Student: The target is an Hpt domain-containing protein from Uliginosibacterium: MEIDLSRYLPQYFEESASCVQRLTESLEHLLQDGWDAATADAASRAAHCIKGNSGAFGFNEIGALAAELEYALRHAGRGYDTQNAAFIADCHAARQLLEKLLDARLRGLGIDAGAAQAAAIQLQRWQLQQGVCNDRA

The starting antibody Fv, numbered sequentially along each chain, is: VH: QVQLQESGPGLVAPSQSLSITCTVSGFSLTSYSVNWVRQPPGKGLEWLGMIRLSGSTKYNSALKSRLSISKDNSKSQVFLKMNSLHTDDTARYYCARMELGGMDYWGQGTTLTVSS VL: DIVLTQSPASLSASVGETVTITCRASGNVNGILAWYQQKQGKSPQLLVYYADRLADGVPSRFSGSGSGTQYSLKINSLQPDDFGSYYCQHLRGSPFTFGGGTKLEIK

Predicted starting complex, target first:
């Protein structure tokens, strides 16, 4: 990148933290209060926000994981049980990992790209098992 | 680094009110829910309630009429209020950070004794 | 409200033994169940969440299992530091009730 984006990093991390907060609120509701289409959509949009914010800074591990989470949440209720603890647990694990990855990038620390890839693959398996994901551009 | 610390009155007379403050550090109250749990001497754990990151609350159904949980995000403080105390409310009171699958960090607790 | 019944209420065992503690729910908690250890005079510590996932720093000799209404915590090769009380808790719908506890004592 020829453009120096470092002066925008503080805003990026603040906005990404807000997106993680909204994602966490939505996932808590889905876990504790039951599945709701509007809340699942809100969770998916929060993941979309994290995905979109990461691209400009080359944070590919964050973007890829957020994209898989967004897709899984957008298609929840079409082919897999959104009340299933394993699905919700995988979404929460992805959210936890996104938070750790953002903190590592904020602090200039090493990132666990292998963990990010593994979490993304785990989310993808939900769609493949249920035959839901046939539109992945 | 993550820490929670409870601060309360220690000794309270029956029929009075309890107010306990949980002061947190190492995390933001806008990012994590906080739960309140009590433990009477020699007894098990009893969940009292929680306040979510959004500020919404849930309460133990048996105690709901006497409980109020609130927070101040800017001061990193969570408040537990309980009215109409009786001797059965004697217990150690904990606040704990809730990660979605459980309470991963707990305070040391503060003891409340309800006695005339 | 969902009631969690732990068994046994009290258990004596020797160092090196393997023990299992059970938690039965009065309704389906769908795997959203945590286990805590409380040593005498200390705050509880999270051991297991989502029925079978170990919290950070918890030794692999601890394991959780179960689904629906039946859950277990297994402790392989007991160490002196494992003696204390154990509690299950569900987080599937408020209130998030605890089990009555299991006191694990040295034989």
């Amino acid at each position: 990148m020829e453009i120096d984006l470092s002066r925008y990093l503080p805003q990026y991390f603040e906005e990404s933290a807000s997106c993680v907060q909204r994602l966490t609120e939505s996932l808590e509701h889905l876990l504790q209060d039951g599945w709701d289409a509007a809340t699942a959509d809100a969770a998916s949009r929060a993941a979309h926000c994290i995905k979109g914010n990461s691209g400009a800074f080359g944070f590919n591990e964050i973007g890829a994981l957020a994209a898989e989470l967004e897709y899984a949440l957008r298609h929840a209720g079409r082919g897999y049980d959104t009340q299933n603890a394993a699905f919700i647990a995988d979404c929460h694990a992805a959210r936890q990992l996104l938070e750790k990855l953002l903190d590592a990038r904020l602090r200039g620390l090493g990132i666990d790209a292998g963990a990010a890839q593994a979490a993304a693959i785990q989310l993808q398996r939900w769609q493949l098992q249920q035959g839901v994901c046939n539109d992945r551009a | 680094q993550v820490q929670l610390q409870e601060s309360g009155p220690g000794l309270v007379a029956p029929s009075q009110s309890l107010s306990i403050t949980c002061t947190v550090s190492g995390f933001s109250l806008t990012s994590y829910s906080v739960n309140w749990v009590r433990q009477p001497p020699g007894k098990g754990l009893e969940w009292l309630g929680m306040i979510r990151l959004s500020g919404s609350t849930k309460y133990n159904s048996a105690l709901k009429s006497r409980l109020s949980i609130s927070k101040d995000n800017s001061k990193s403080q969570v408040f537990l209020k309980m009215n109409s105390l009786h001797t059965d409310d004697t217990a150690r009171y904990y606040c704990a950070r809730m990660e979605l699958g459980g309470m991963d960090y707990w305070g040391q607790g503060t003891t409340l004794t309800v006695s005339s | 409200d969902i009631v969690l019944t732990q068994s046994p209420a009290s258990l004596s065992a020797s160092v090196g033994e393997t023990v299992t503690i059970t938690c039965r729910a009065s309704g389906n908690v769908n795997g959203i169940l945590a286990w805590y250890q409380q040593k005498q005079g200390k705050s509880p510590q999270l051991l297991v969440y989502y029925a079978d996932r170990l919290a950070d720093g918890v030794p692999s000799r601890f394991s959780g299992s179960g689904s629906g209404t039946q859950y277990s915590l297994k402790i392989n090769s007991l160490q002196p530091d494992d003696f204390g009380s154990y509690y299950c808790q569900h987080l599937r719908g408020s209130p998030f009730t605890f089990g009555g506890g299991t006191k694990l004592e040295i034989k």

Tutor: All structures and binding changes here are computational predictions, not experimental observations.

Student: Does light-chain D52S weaken the hold on the target?

Tutor: No, the predicted hold becomes firmer, and the mutation is kept. Neither aspartate nor serine at this CDR-L2 position steadily touches the target. Elsewhere, heavy-chain Arg52 gains a salt bridge to target Glu28, heavy-chain Leu53 meets target Gln21, and heavy-chain Ser54 hydrogen-bonds to target Glu25, so the benefit may be indirect.

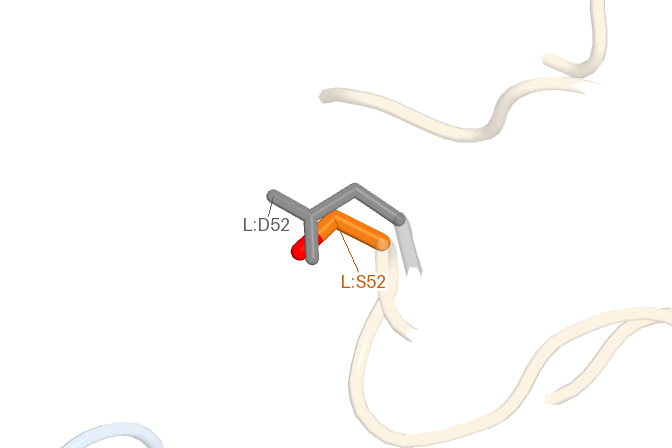
Light-chain D52S is shown with the old side chain gray and the new orange; target residues, blue in close-ups, are too distant to appear. Throughout, dashed lines are the polar contacts of just the one model drawn; the description keeps to bonds found in a majority of the models.

Student: Is the candidate with heavy-chain M98L and light-chain I32V a poorer binder than the running best?

Tutor: No, it is modelled as a better binder, and both mutations carry forward. In CDR-H3, Leu98 only grazes target Glu28 and Gln32, as methionine does. In CDR-L1, the smaller Val32 preserves the hydrophobic contact with target Leu31. Heavy-chain Arg52 also settles against target Glu25, and light-chain Arg53 against target Ala89. This comparison cannot separate the mutations.

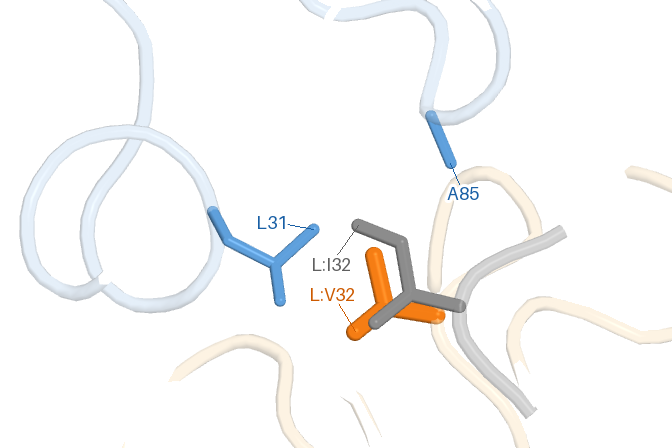
Light-chain I32V is shown with target Leu31 and Ala85.

Student: Predict the effect of heavy-chain L53Y on complex formation.

Tutor: It is predicted to be strongly disfavoured, so leucine stays. Leu53, in CDR-H2, rests against Thr24 and Glu25 on a target helix. Tyrosine may be too bulky there, but this candidate has no reliable modelled arrangement, so its contacts cannot explain the loss.

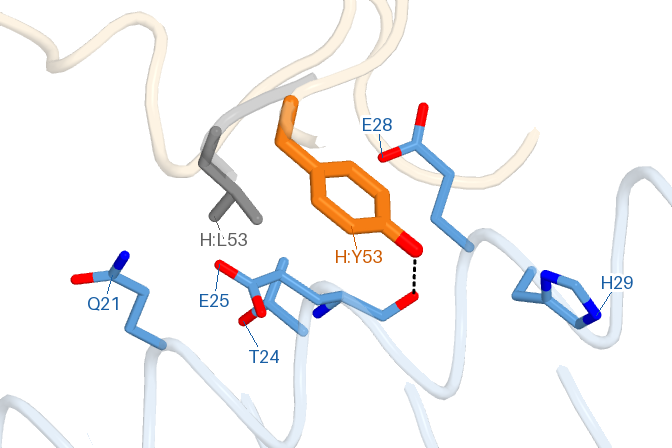
Heavy-chain L53Y is shown with target Gln21, Thr24, Glu25, Glu28 and His29.

Student: Do heavy-chain L98R and light-chain L91I together loosen the hold?

Tutor: Yes, the computed hold is reduced, and neither is kept. Both leucines make only marginal contact, whereas Arg98 forms a salt bridge with target Glu28 and Ile91, in CDR-L3, leans on target Leu31. However, hydrogen bonds from heavy-chain Ser33 to target Glu28 and heavy-chain Glu99 to target His92 disappear. The new contacts may not repay what they displace.

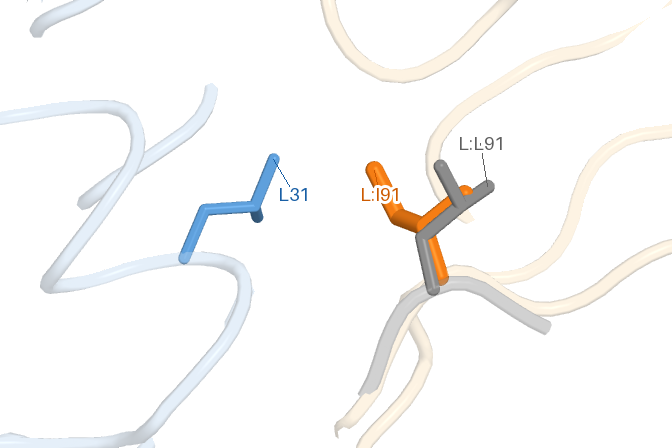
Light-chain L91I is shown beside target Leu31.

Student: Does combining heavy-chain L53S and L98D give a poorer binder?

Tutor: Yes, a far poorer one in the prediction, so the running best stands. Ser53 only skims target Glu25 and Glu28, giving up leucine's packing, while Asp98 brushes target Gln32 and brings negative charge toward an acidic patch. Hydrogen bonds to target Gln21 and Glu25 also vanish. Either mutation, or both, could be responsible.

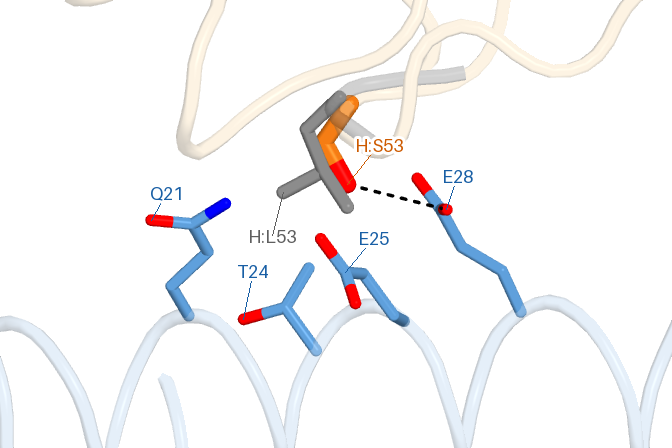
Heavy-chain L53S is shown with target Gln21, Thr24, Glu25 and Glu28.

Student: What should light-chain S94N do to complex formation?

Tutor: Complex formation is predicted to be favoured, making this the running best. Neither residue at this CDR-L3 position has a lasting target contact. Heavy-chain Ser56 gains a hydrogen bond to target Glu25, but heavy-chain Leu53 leaves that residue, and heavy-chain Arg52 loses its salt bridge to target Asp33. These shifts do not clearly explain the gain.

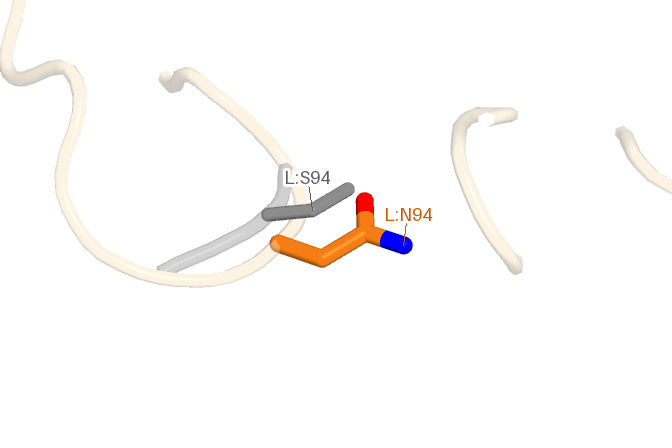
Light-chain S94N is shown with no target residue near enough to draw.

Student: Does heavy-chain L98D alone reduce the hold?

Tutor: Yes, the expected hold is weaker, and leucine remains. Where leucine lightly touches target Glu28 and Gln32, aspartate puts its carboxylate close to that of Glu28, suggesting repulsion. Heavy-chain Arg52 also shifts its packing from target Glu25 and His29 to Glu28.

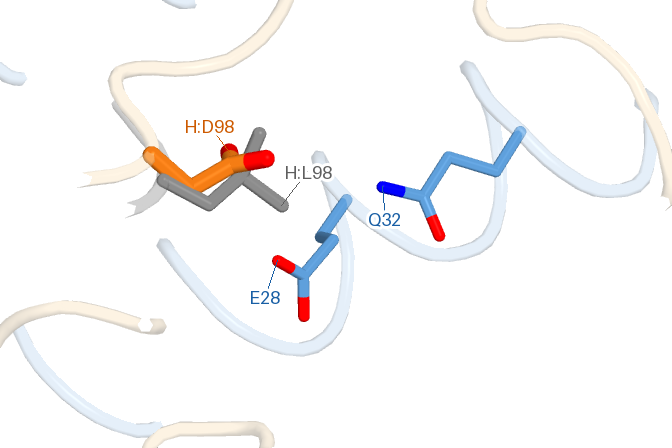
Heavy-chain L98D is shown with target Glu28 and Gln32.

Student: Is the candidate with heavy-chain L53T and light-chain F96K a poorer binder than the running best?

Tutor: Yes, it is computed to be much poorer and is dropped. Thr53 trades leucine's packing against target Gln21 and Thr24 for a hydrogen bond to target Glu25. In CDR-L3, Lys96 lies against target Gln32 as phenylalanine does, and adds a hydrogen bond to it. Polar contacts seem not to replace the hydrophobic side chains, though each mutation's share is unknown.

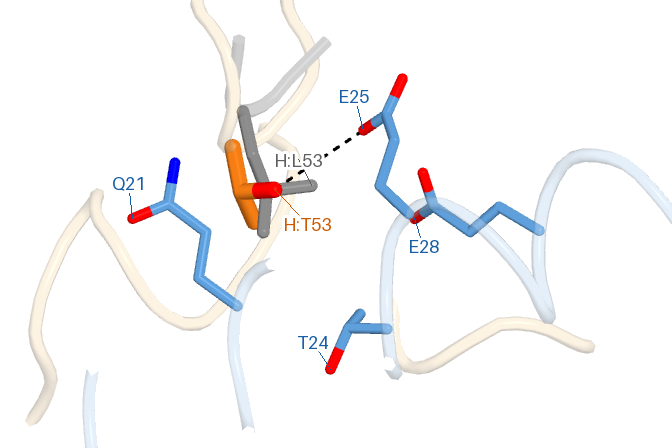
Heavy-chain L53T is shown with target Gln21, Thr24, Glu25 and Glu28.

Student: Predict how heavy-chain L98M affects complex formation.

Tutor: It is predicted to leave it about the same, so Leu98 stays. The restored methionine grazes target Gln32, and leucine grazes both that residue and target Glu28. Their similarity hints that light-chain I32V supplies the gain in its pairing with heavy-chain M98L, although the background now differs.

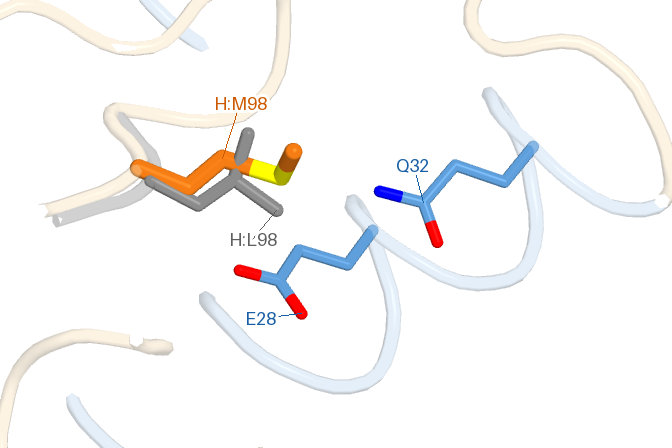
Heavy-chain L98M is shown with target Glu28 and Gln32.

Student: Does heavy-chain M50N weaken the hold?

Tutor: Yes, the modelled hold is reduced, so methionine is retained. Met50, in CDR-H2, just reaches target Glu28 and Gln32, while the shorter, polar asparagine makes no stable contact. Heavy-chain Arg52 switches its salt bridge from target Glu28 to Asp33, and heavy-chain Thr30 loses its hydrogen bond to target Gln21. Methionine may help position its neighbours.

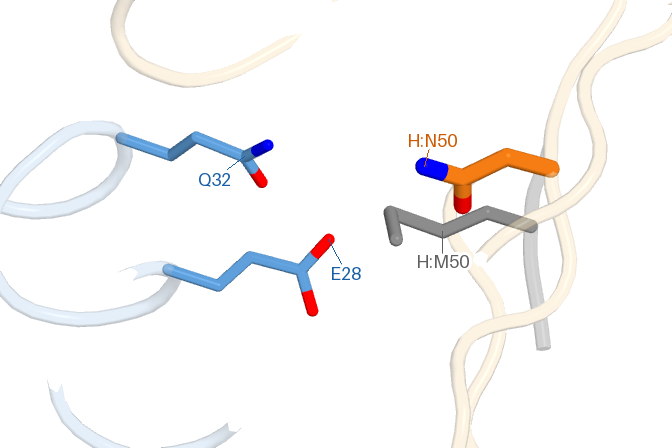
Heavy-chain M50N is shown with target Glu28 and Gln32.

Student: Is the heavy-chain L98E candidate a poorer binder?

Tutor: Yes, it is predicted to be far poorer and is set aside. Glutamate replaces leucine's faint contacts with a hydrogen bond to target Gln32, but also places negative charge beside target Glu28. Light-chain Tyr50 loses its hydrogen bond to target His92 as well. As with aspartate, repulsion is a likely cause.

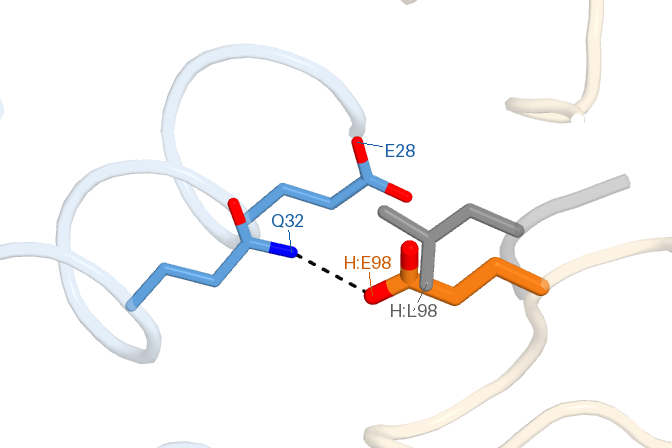
Heavy-chain L98E is shown with target Glu28 and Gln32.

Student: How should heavy-chain R52L with light-chain Y50F affect complex formation?

Tutor: It is expected to be disfavoured, so neither carries forward. In CDR-H2, Arg52 lies along target Glu25 and His29, pairs with the charge of Glu28 and hydrogen-bonds to Gln32; leucine merely brushes Glu28. In CDR-L2, Phe50 keeps the ring's contacts with target Leu31, Ala89 and His92 but lacks the hydroxyl that bonds to His92. Both losses plausibly matter.

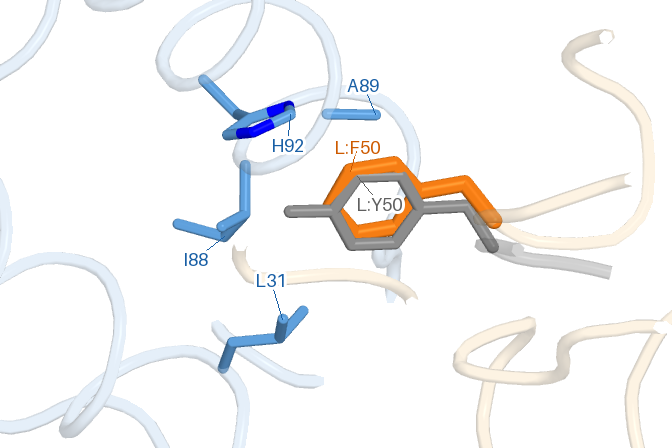
Light-chain Y50F is shown with target Leu31, Ile88, Ala89 and His92.

Student: Do heavy-chain S54K and S56T reduce the hold?

Tutor: No, the predicted hold is essentially unaffected, and the running best stands. Both CDR-H2 serines hydrogen-bond to target Glu25. Lys54 instead rests against it, and Thr56 has no persistent contact. Lysine's positive charge may offset the lost bonds, or those bonds may contribute little.

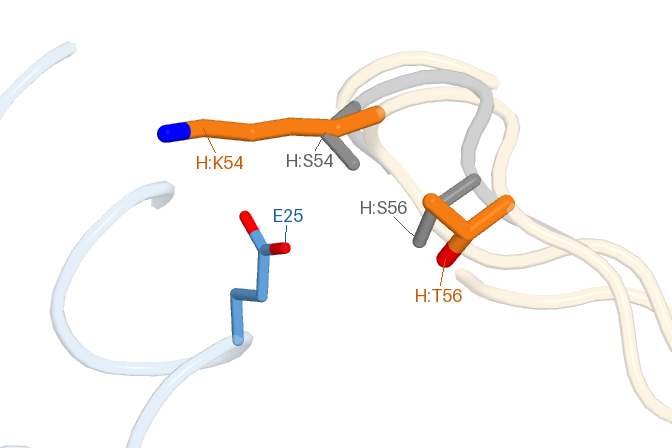
Heavy-chain S54K and S56T are shown with target Glu25.

Student: Does heavy-chain L98Y with light-chain N30L make a poorer binder?

Tutor: Yes, the modelled binding is poorer, and both are discarded. Tyr98 turns leucine's glancing contacts into packing against target Glu28 and a hydrogen bond to target Gln32. In CDR-L1, Leu30 presses against target Gln83, which asparagine hardly reaches. The added contacts do not explain the loss, though covering polar target groups could carry a cost.

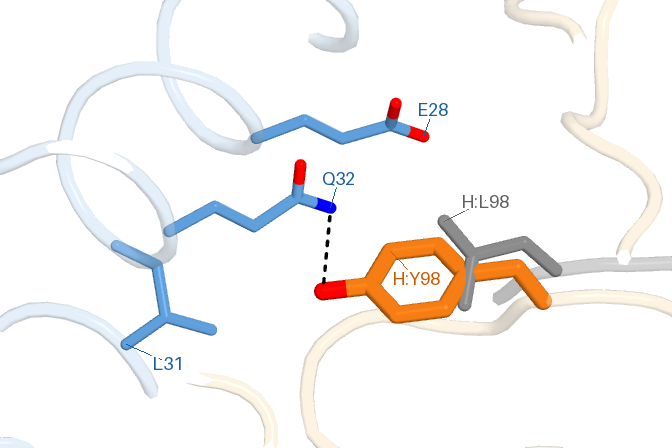
Heavy-chain L98Y is shown with target Glu28, Leu31 and Gln32.

Student: Which design is best overall?

Tutor: The one carrying heavy-chain M98L and light-chain I32V, D52S and S94N. It has a confidently modelled interface and is predicted to bind far better than the start: VH: QVQLQESGPGLVAPSQSLSITCTVSGFSLTSYSVNWVRQPPGKGLEWLGMIRLSGSTKYNSALKSRLSISKDNSKSQVFLKMNSLHTDDTARYYCARLELGGMDYWGQGTTLTVSS VL: DIVLTQSPASLSASVGETVTITCRASGNVNGVLAWYQQKQGKSPQLLVYYASRLADGVPSRFSGSGSGTQYSLKINSLQPDDFGSYYCQHLRGNPFTFGGGTKLEIK

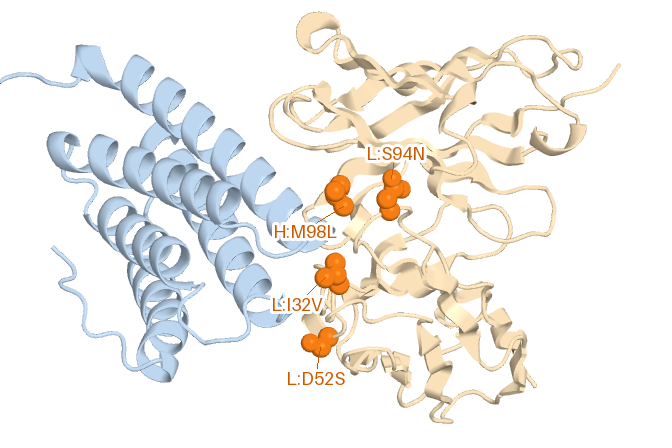
The final complex is shown with the target pale blue, the binder pale orange and side chains that differ from the start as orange spheres.

Student: What does this target want from a binder?

Tutor: The predictions favour a design that meets target Glu25, Glu28 and Asp33 with positive charges and hydroxyls, from heavy-chain Arg52, Lys58, Ser33, Ser54 and Ser56, though the last two tolerate joint replacement. They prefer medium-sized hydrophobic side chains nearby: heavy-chain Met50, Leu53, and leucine or methionine at 98. Around target Leu31, they favour a small hydrophobic light-chain Val32 alongside the aromatic light-chain Tyr50, with light-chain Phe96 against target Gln32.

Heavy-chain Leu100 contacts target Leu27, Glu28 and His92, while salt bridges join heavy-chain Glu99 to target Arg95 and light-chain Arg53 to target Asp90, although no candidate tests these positions.

The predictions argue against acids at heavy-chain 98, tyrosine at heavy-chain 53 and asparagine at heavy-chain 50. Small polar residues at heavy-chain 53 and large ones at 98 also fare badly, but appear only in paired mutations. An extra hydrogen bond or salt bridge does not by itself ensure better predicted binding.